The target is the DnaK suppressor protein from Nonomuraea glycinis.

Target sequence: MTEMSPSERATIHELLDADRKQTTARVAMLRSDLDEITSSSALTGADDEHDPEGSSTAFERAHAQSLLDQALNHLGELDEAVERLRDGSYGICVKCGNRIPVERLLILPAARTCVLCAPRRR

Starting minibinder sequence: SKEEEEARLRAILRGVFLKITATQKKIDAVEDKRSFSPDSLKTLSELVTTRSKLKALKIETYEKIQEVKQ

The two are predicted to dock like this:
Amino acid sequence: MTEMSPSERATIHELLDADRKQTTARVAMLRSDLDEITSSSALTGADDEHDPEGSSTAFERAHAQSLLDQALNHLGELDEAVERLRDGSYGICVKCGNRIPVERLLILPAARTCVLCAPRRR
Amino acid sequence: SKEEEEARLRAILRGVFLKITATQKKIDAVEDKRSFSPDSLKTLSELVTTRSKLKALKIETYEKIQEVKQ
Repeated sequence: MTEMSPSERATIHELLDADRKQTTARVAMLRSDLDEITSSSALTGADDEHDPEGSSTAFERAHAQSLLDQALNHLGELDEAVERLRDGSYGICVKCGNRIPVERLLILPAARTCVLCAPRRR
Repeated sequence: SKEEEEARLRAILRGVFLKITATQKKIDAVEDKRSFSPDSLKTLSELVTTRSKLKALKIETYEKIQEVKQ
């Protein structure tokens, strides 16, 4: 069903693999950041209830947690893209069923939709 | 000192984070145009490449922080 050349398909696989490696490293980094924030709070800030650093620590934790959630979601998208390559459905928009242009897939290899069906960003 | 070098590296991380955020906003704006044009695809490609390089720099900077802390 796909009209991608073998070269384009190989490129897509390499892009997905590279992105997955980078995202896995980011997950590890963010988990380590969260552990470090927790350990630092236990050692220094737990007994200083009026410390502005305590407020900054809560912001850092919430920020790191948000980034971790995004990275984990992206890993899921990458795994789904690999599954679509395996089962032959890769490159078909999940919303409208039209073929996603290969140019878009080369830029966004985990894309599930054509640009017309892409979610609105607010 | 180790503390000064770590602080310098964390300042770099904050700057890279801001650049990633700004780049993502530009990506979102291109996607919101709902355009297949070659100009839109070229702009998207450049922005995605920039984001990827910034994410790589973020990881590299984080690794340097871990080295300083050892």

All structures and binding effects here are computed estimates that only experiments could confirm.

## Candidate 1

Problem: Describe the change in predicted affinity resulting from R10Q.

Solution: Predicted affinity falls sharply, and no reliable pose emerges. Arg10, in the binder's first helix, forms a salt bridge with target Glu36, which neutral glutamine cannot replace. The starting design remains the parent sequence.

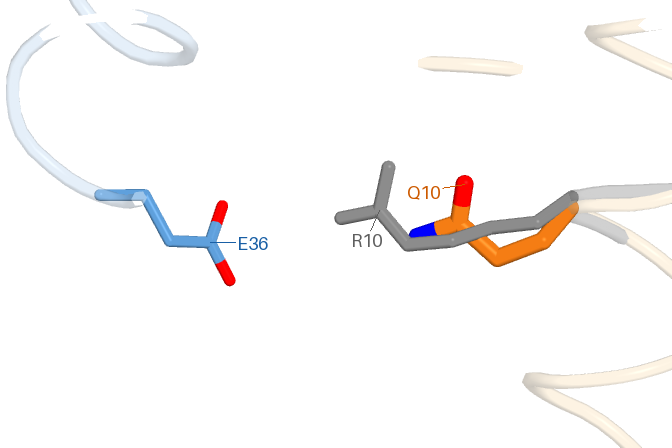
R10Q overlaid on the parent's pose near target Glu36, with the old side chain gray, the new one orange and the target blue. These views use one predicted model apiece and draw its polar contacts as dashes; the discussion ignores those that don't recur across predictions.

## Candidate 2

Problem: What is the predicted effect of F17L on binding?

Solution: Negative. Phe17, in the first helix, rests against target Leu67, which the smaller leucine only grazes. Binder Asp28 also stops packing against target Arg121. Phe17 stays.

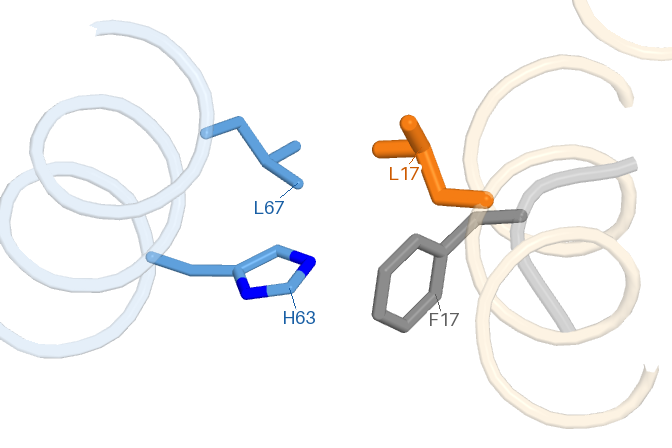
F17L beside target His63 and Leu67.

## Candidate 3

Problem: Weaker or stronger in the model: the binder with Y62A?

Solution: Much weaker, with its placement uncertain. Tyr62, in the second helix, lies against target Met29 and hydrogen-bonds to Ser32. Alanine has neither ring nor hydroxyl, which probably explains the loss. Tyr62 stays.

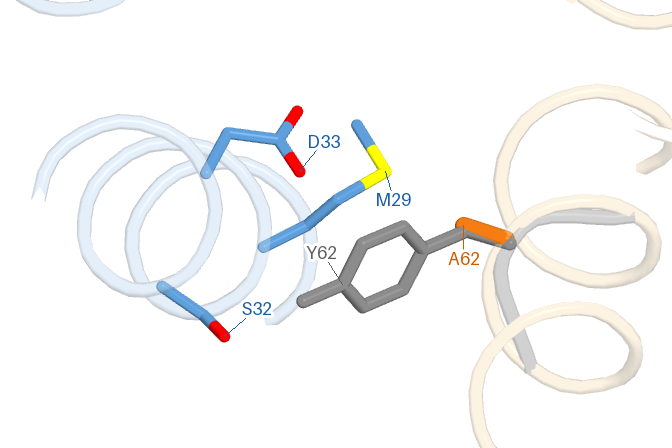
Y62A overlaid on the parent's pose near target Met29, Ser32 and Asp33.

## Candidate 4

Problem: Does D32Y weaken predicted binding?

Solution: Yes, greatly, leaving no trustworthy pose. Asp32, ending the first helix, only brushes target Arg120 and Arg121. Such light contact hardly explains the result, though negative charge may help near these arginines. Asp32 stays.

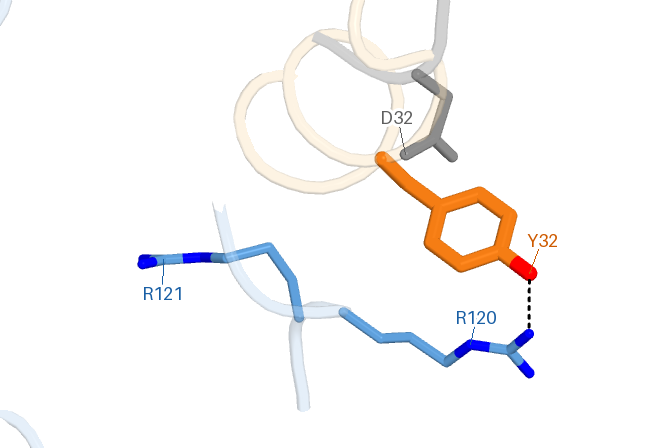
D32Y beside target Arg120 and Arg121.

## Candidate 5

Problem: Describe how predicted affinity changes with D28E.

Solution: It falls steeply, and the pose becomes doubtful. Asp28, in the first helix, packs against target Arg121 and forms a salt bridge with it. Glutamate keeps the charge but is longer, suggesting that reach matters. Asp28 stays.

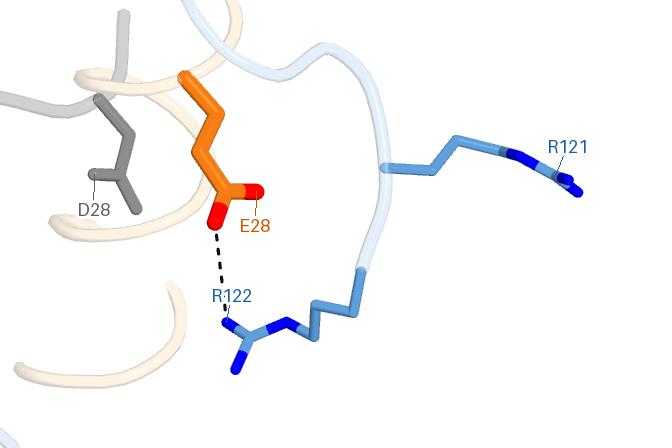
D28E beside target Arg121 and Arg122.

## Candidate 6

Problem: What is the computed effect of A56F on binding?

Solution: Negative. Ala56, in the second helix, makes glancing contact with target Gln22. The ring may not fit there, but the variant has no dependable pose to check. Ala56 stays.

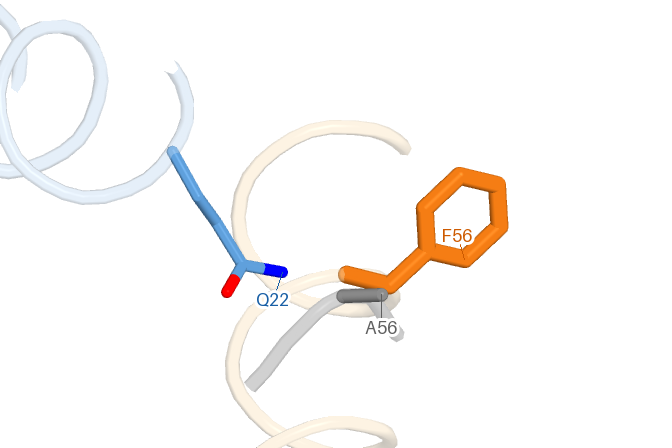
A56F beside target Gln22.

## Candidate 7

Problem: Weaker or stronger, by prediction: the binder with R34G?

Solution: Far weaker, with no convincing pose. From the binder's loop, Arg34 hydrogen-bonds to the backbone of target Val115 and Ala118 and packs against Leu116 and Ala118. Removing this side chain apparently costs more than is gained by easing repulsion from target Arg120. Arg34 stays.

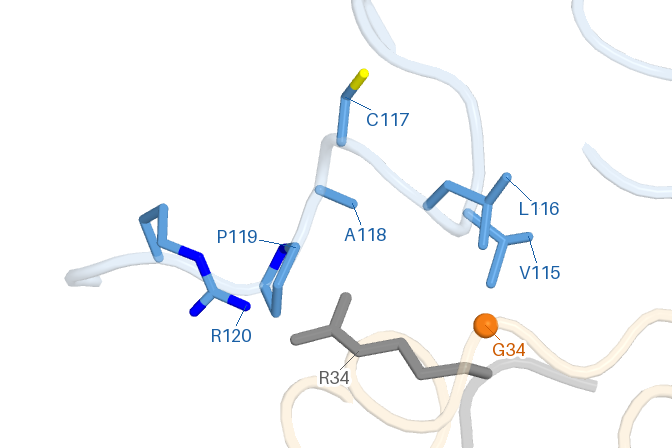
R34G beside target Val115 through Arg120.

## Candidate 8

Problem: Do S45Y and Y62S together weaken predicted binding?

Solution: Yes, severely, and the arrangement is uncertain. Tyrosine adds bulk where the second helix's Ser45 meets target Ile107, while serine removes the Tyr62 ring from target Met29. Candidate 3 suggests that losing this ring could suffice, but the effects cannot be separated. Neither substitution is kept.

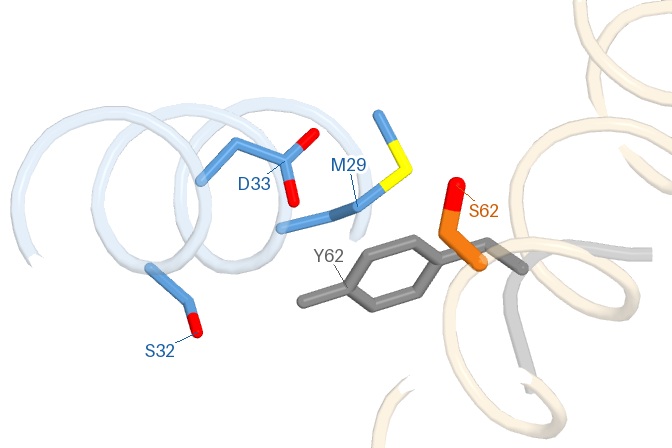
Y62S beside target Met29, Ser32 and Asp33.

## Candidate 9

Problem: Describe the change in predicted affinity from L44W with K58F.

Solution: It drops greatly, without a credible pose. Along the second helix, Leu44 contacts target Ile107 and Lys58 contacts target Met29. Either new aromatic side chain might crowd its site. The parent sequence is unchanged.

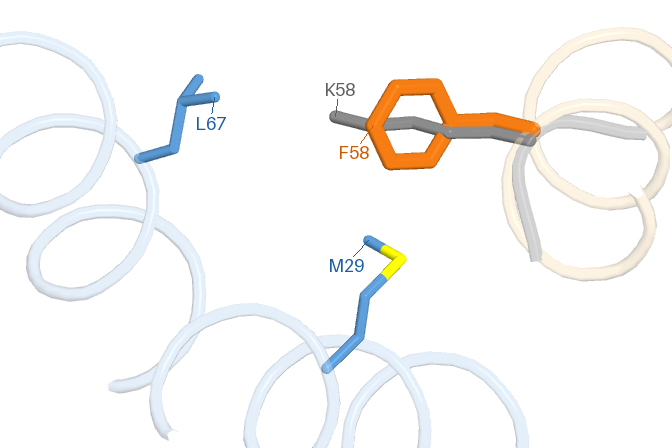
K58F overlaid on the parent's pose near target Met29 and Leu67.

## Candidate 10

Problem: What is the predicted effect of S52N with K55F?

Solution: Positive, and strongly so. In the second helix, Asn52 preserves serine's backbone hydrogen bond with target Gln22. Lys55 packs against the similarly charged target Arg26, whereas Phe55 lies against Gln22 and Arg26 without that repulsion. This plausibly helps, although the pair alone cannot assign credit. Binder Lys58 loses contact with target Met29. Both substitutions enter the parent sequence.

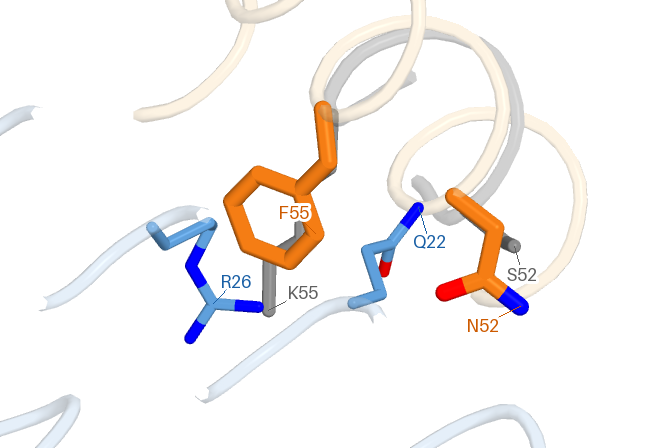
K55F and S52N beside target Gln22 and Arg26.

## Candidate 11

Problem: Weaker or stronger in the model: the binder with R34K?

Solution: Weaker. Lysine keeps the packing against target Leu116 and the hydrogen bond to Ala118's backbone, but loses the bond to Val115. Binder Phe36 also leaves Val115, while Lys58 regains target Met29. Arginine's branched tip seems better at bridging this backbone, so it stays.

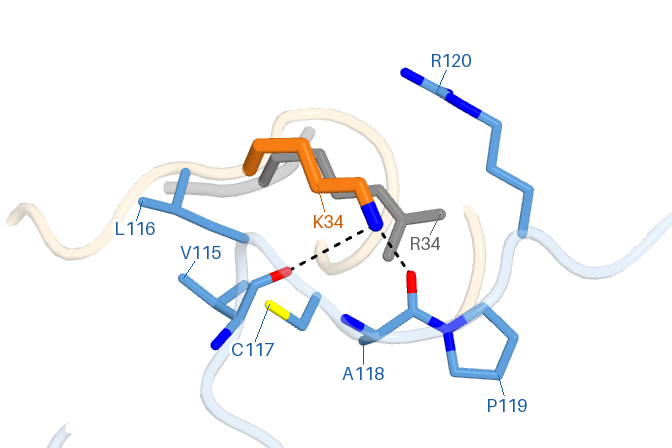
R34K beside target Val115 through Arg120.

## Candidate 12

Problem: Does R34N weaken predicted binding?

Solution: Yes, by a wide margin, and no pose is reliable. Asparagine can donate hydrogen bonds but is probably too short to reach the target backbone at Val115 and Ala118. With glycine and lysine, this suggests that both length and tip shape matter. Arg34 stays.

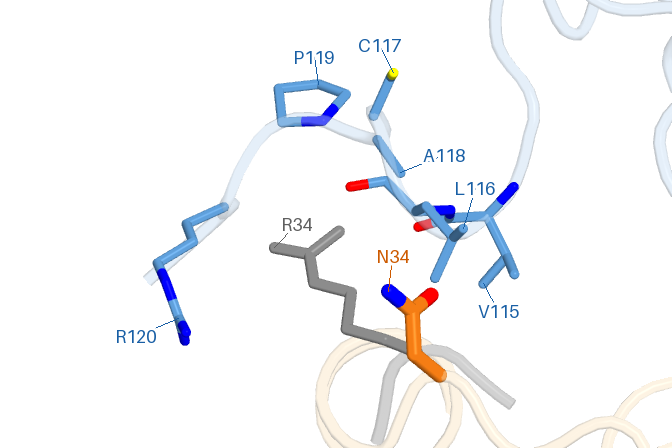
R34N overlaid on the parent's pose near target Val115 through Arg120.

## Candidate 13

Problem: Describe the change in predicted affinity resulting from K69R.

Solution: Predicted affinity holds about steady. Near the end of the second helix, either residue forms a salt bridge with target Glu36, so positive charge seems sufficient. Binder Lys58 regains target Met29 without evident benefit. Lys69 stays.

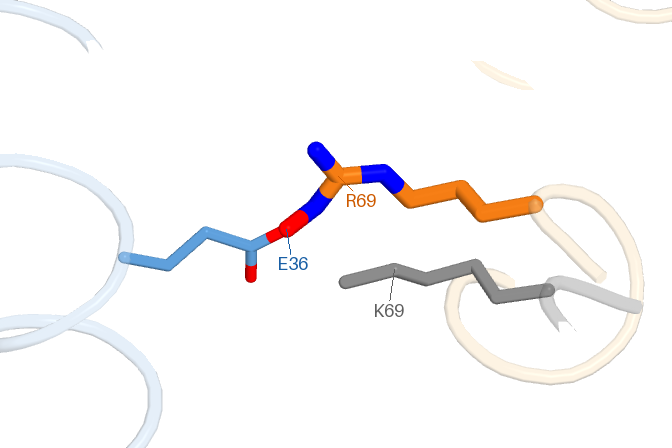
K69R beside target Glu36.

## Candidate 14

Problem: What is the computed effect of L44F with V48A?

Solution: Negative, heavily so, with the pose in doubt. Binder Leu44 nestles against target Ile107 and Leu108, and binder Val48 against Ile107. Enlarging one while shrinking the other may spoil this hydrophobic fit, though either could be responsible. Neither is kept.

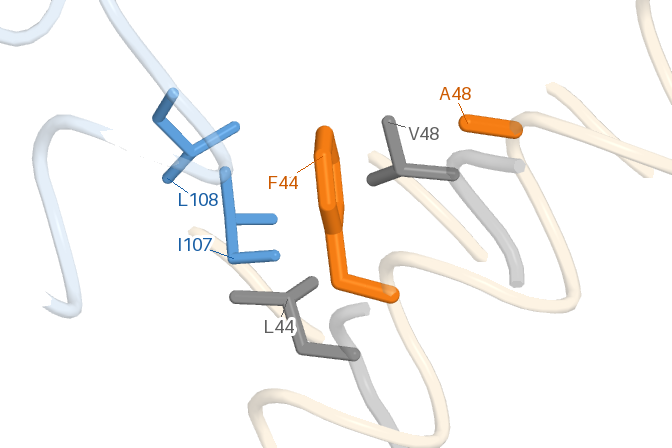
L44F and V48A beside target Ile107 and Leu108.

## Candidate 15

Problem: Weaker or stronger, by prediction: the binder with F36D?

Solution: Stronger. In the loop, Phe36 contacts target Pro101 and Val115. Aspartate gives up Pro101, keeps Val115, and packs against target Arg104 while forming a salt bridge with it. Binder Leu41 also meets Arg104. Charge pairing appears more valuable here than the ring, and F36D joins the parent sequence.

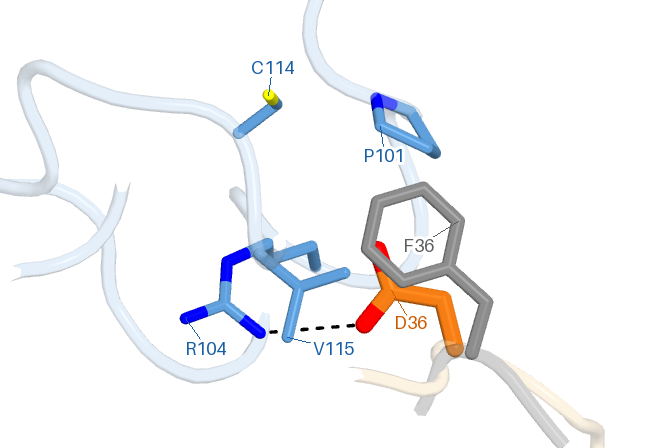
F36D beside target Pro101, Arg104, Cys114 and Val115.

## Candidate 16

Problem: Does F55K weaken predicted binding?

Solution: Yes. The ring's packing against target Gln22 and Arg26 disappears, and binder Lys55 and Lys58 both sit near the positive Arg26. Binder Ile59 shifts from Arg26 to Gln22. Because Asn52 remains, this reversal shows that Phe55 itself contributes, and it stays.

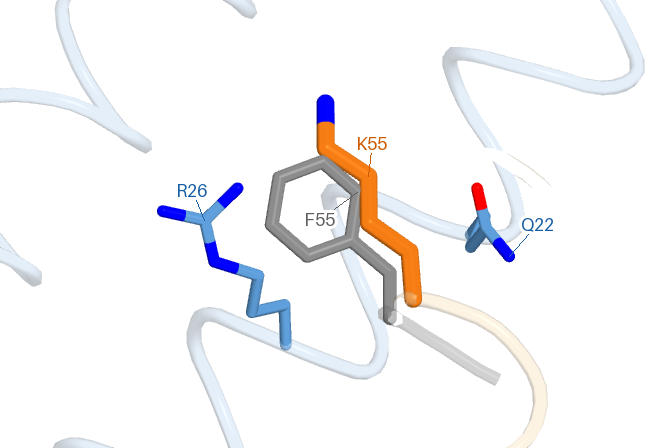
F55K beside target Gln22 and Arg26.

## Candidate 17

Problem: Describe the change in predicted affinity resulting from K58E.

Solution: Predicted affinity rises. Like the parent's lysine, Glu58 packs against target Met29, but it adds a salt bridge with Arg26, the likely source of the gain. Elsewhere, binder Arg14 pairs with target Asp33, binder Phe17 trades target His63 for Met29 and Leu30, and binder Leu41 leaves target Arg104. K58E is kept.

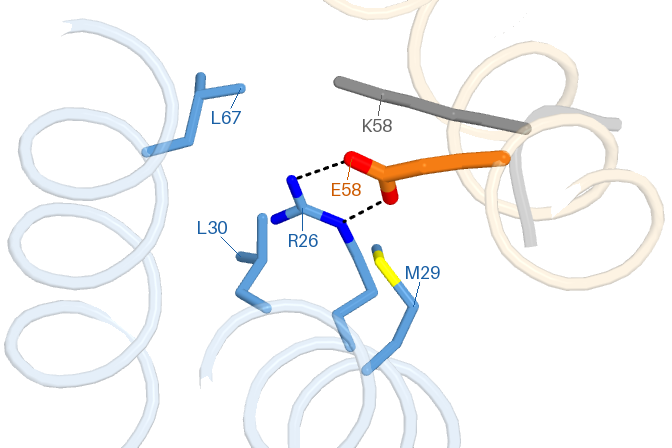
K58E beside target Arg26, Met29, Leu30 and Leu67.

## What this target wants

The best design is candidate 17, carrying F36D, S52N, K55F and K58E. It is predicted to bind far better than the starting design, with a confidently modelled interface.

Final sequence: SKEEEEARLRAILRGVFLKITATQKKIDAVEDKRSDSPDSLKTLSELVTTRNKLFALEIETYEKIQEVKQ

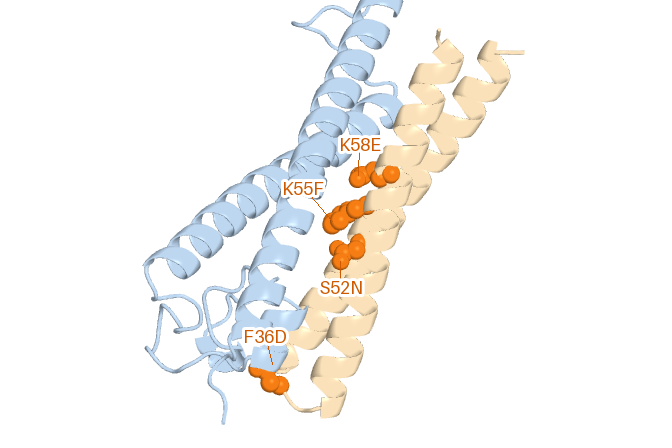
The final complex, with the target pale blue, the binder pale orange and side chains that differ from the start as orange spheres.

The predictions favor complementary charges. Binder Arg10 and either lysine or arginine at 69 suit target Glu36, and binder Arg14 pairs with target Asp33 and Glu60. The target's arginines favor acidic partners: Asp28 near Arg121, Glu31 and Asp36 near Arg104, and Glu58 near Arg26. Binder Arg34 is the preferred link to the target backbone at Val115 and Ala118.

They also favor aromatic rings at particular binder positions: Phe17 against target Met29, Leu30 and Leu67, Phe55 against Gln22 and Arg26, and Tyr62 against Met29 and Ser32. Binder Leu44, Ser45 and Val48 cover target Ile107, although they were changed only in paired substitutions.

On these predictions, avoid lysine near target Arg26, shrinking binder residues 17, 34 or 62, neutralizing Arg10, lengthening Asp28, and placing bulky rings at binder positions 32 or 56.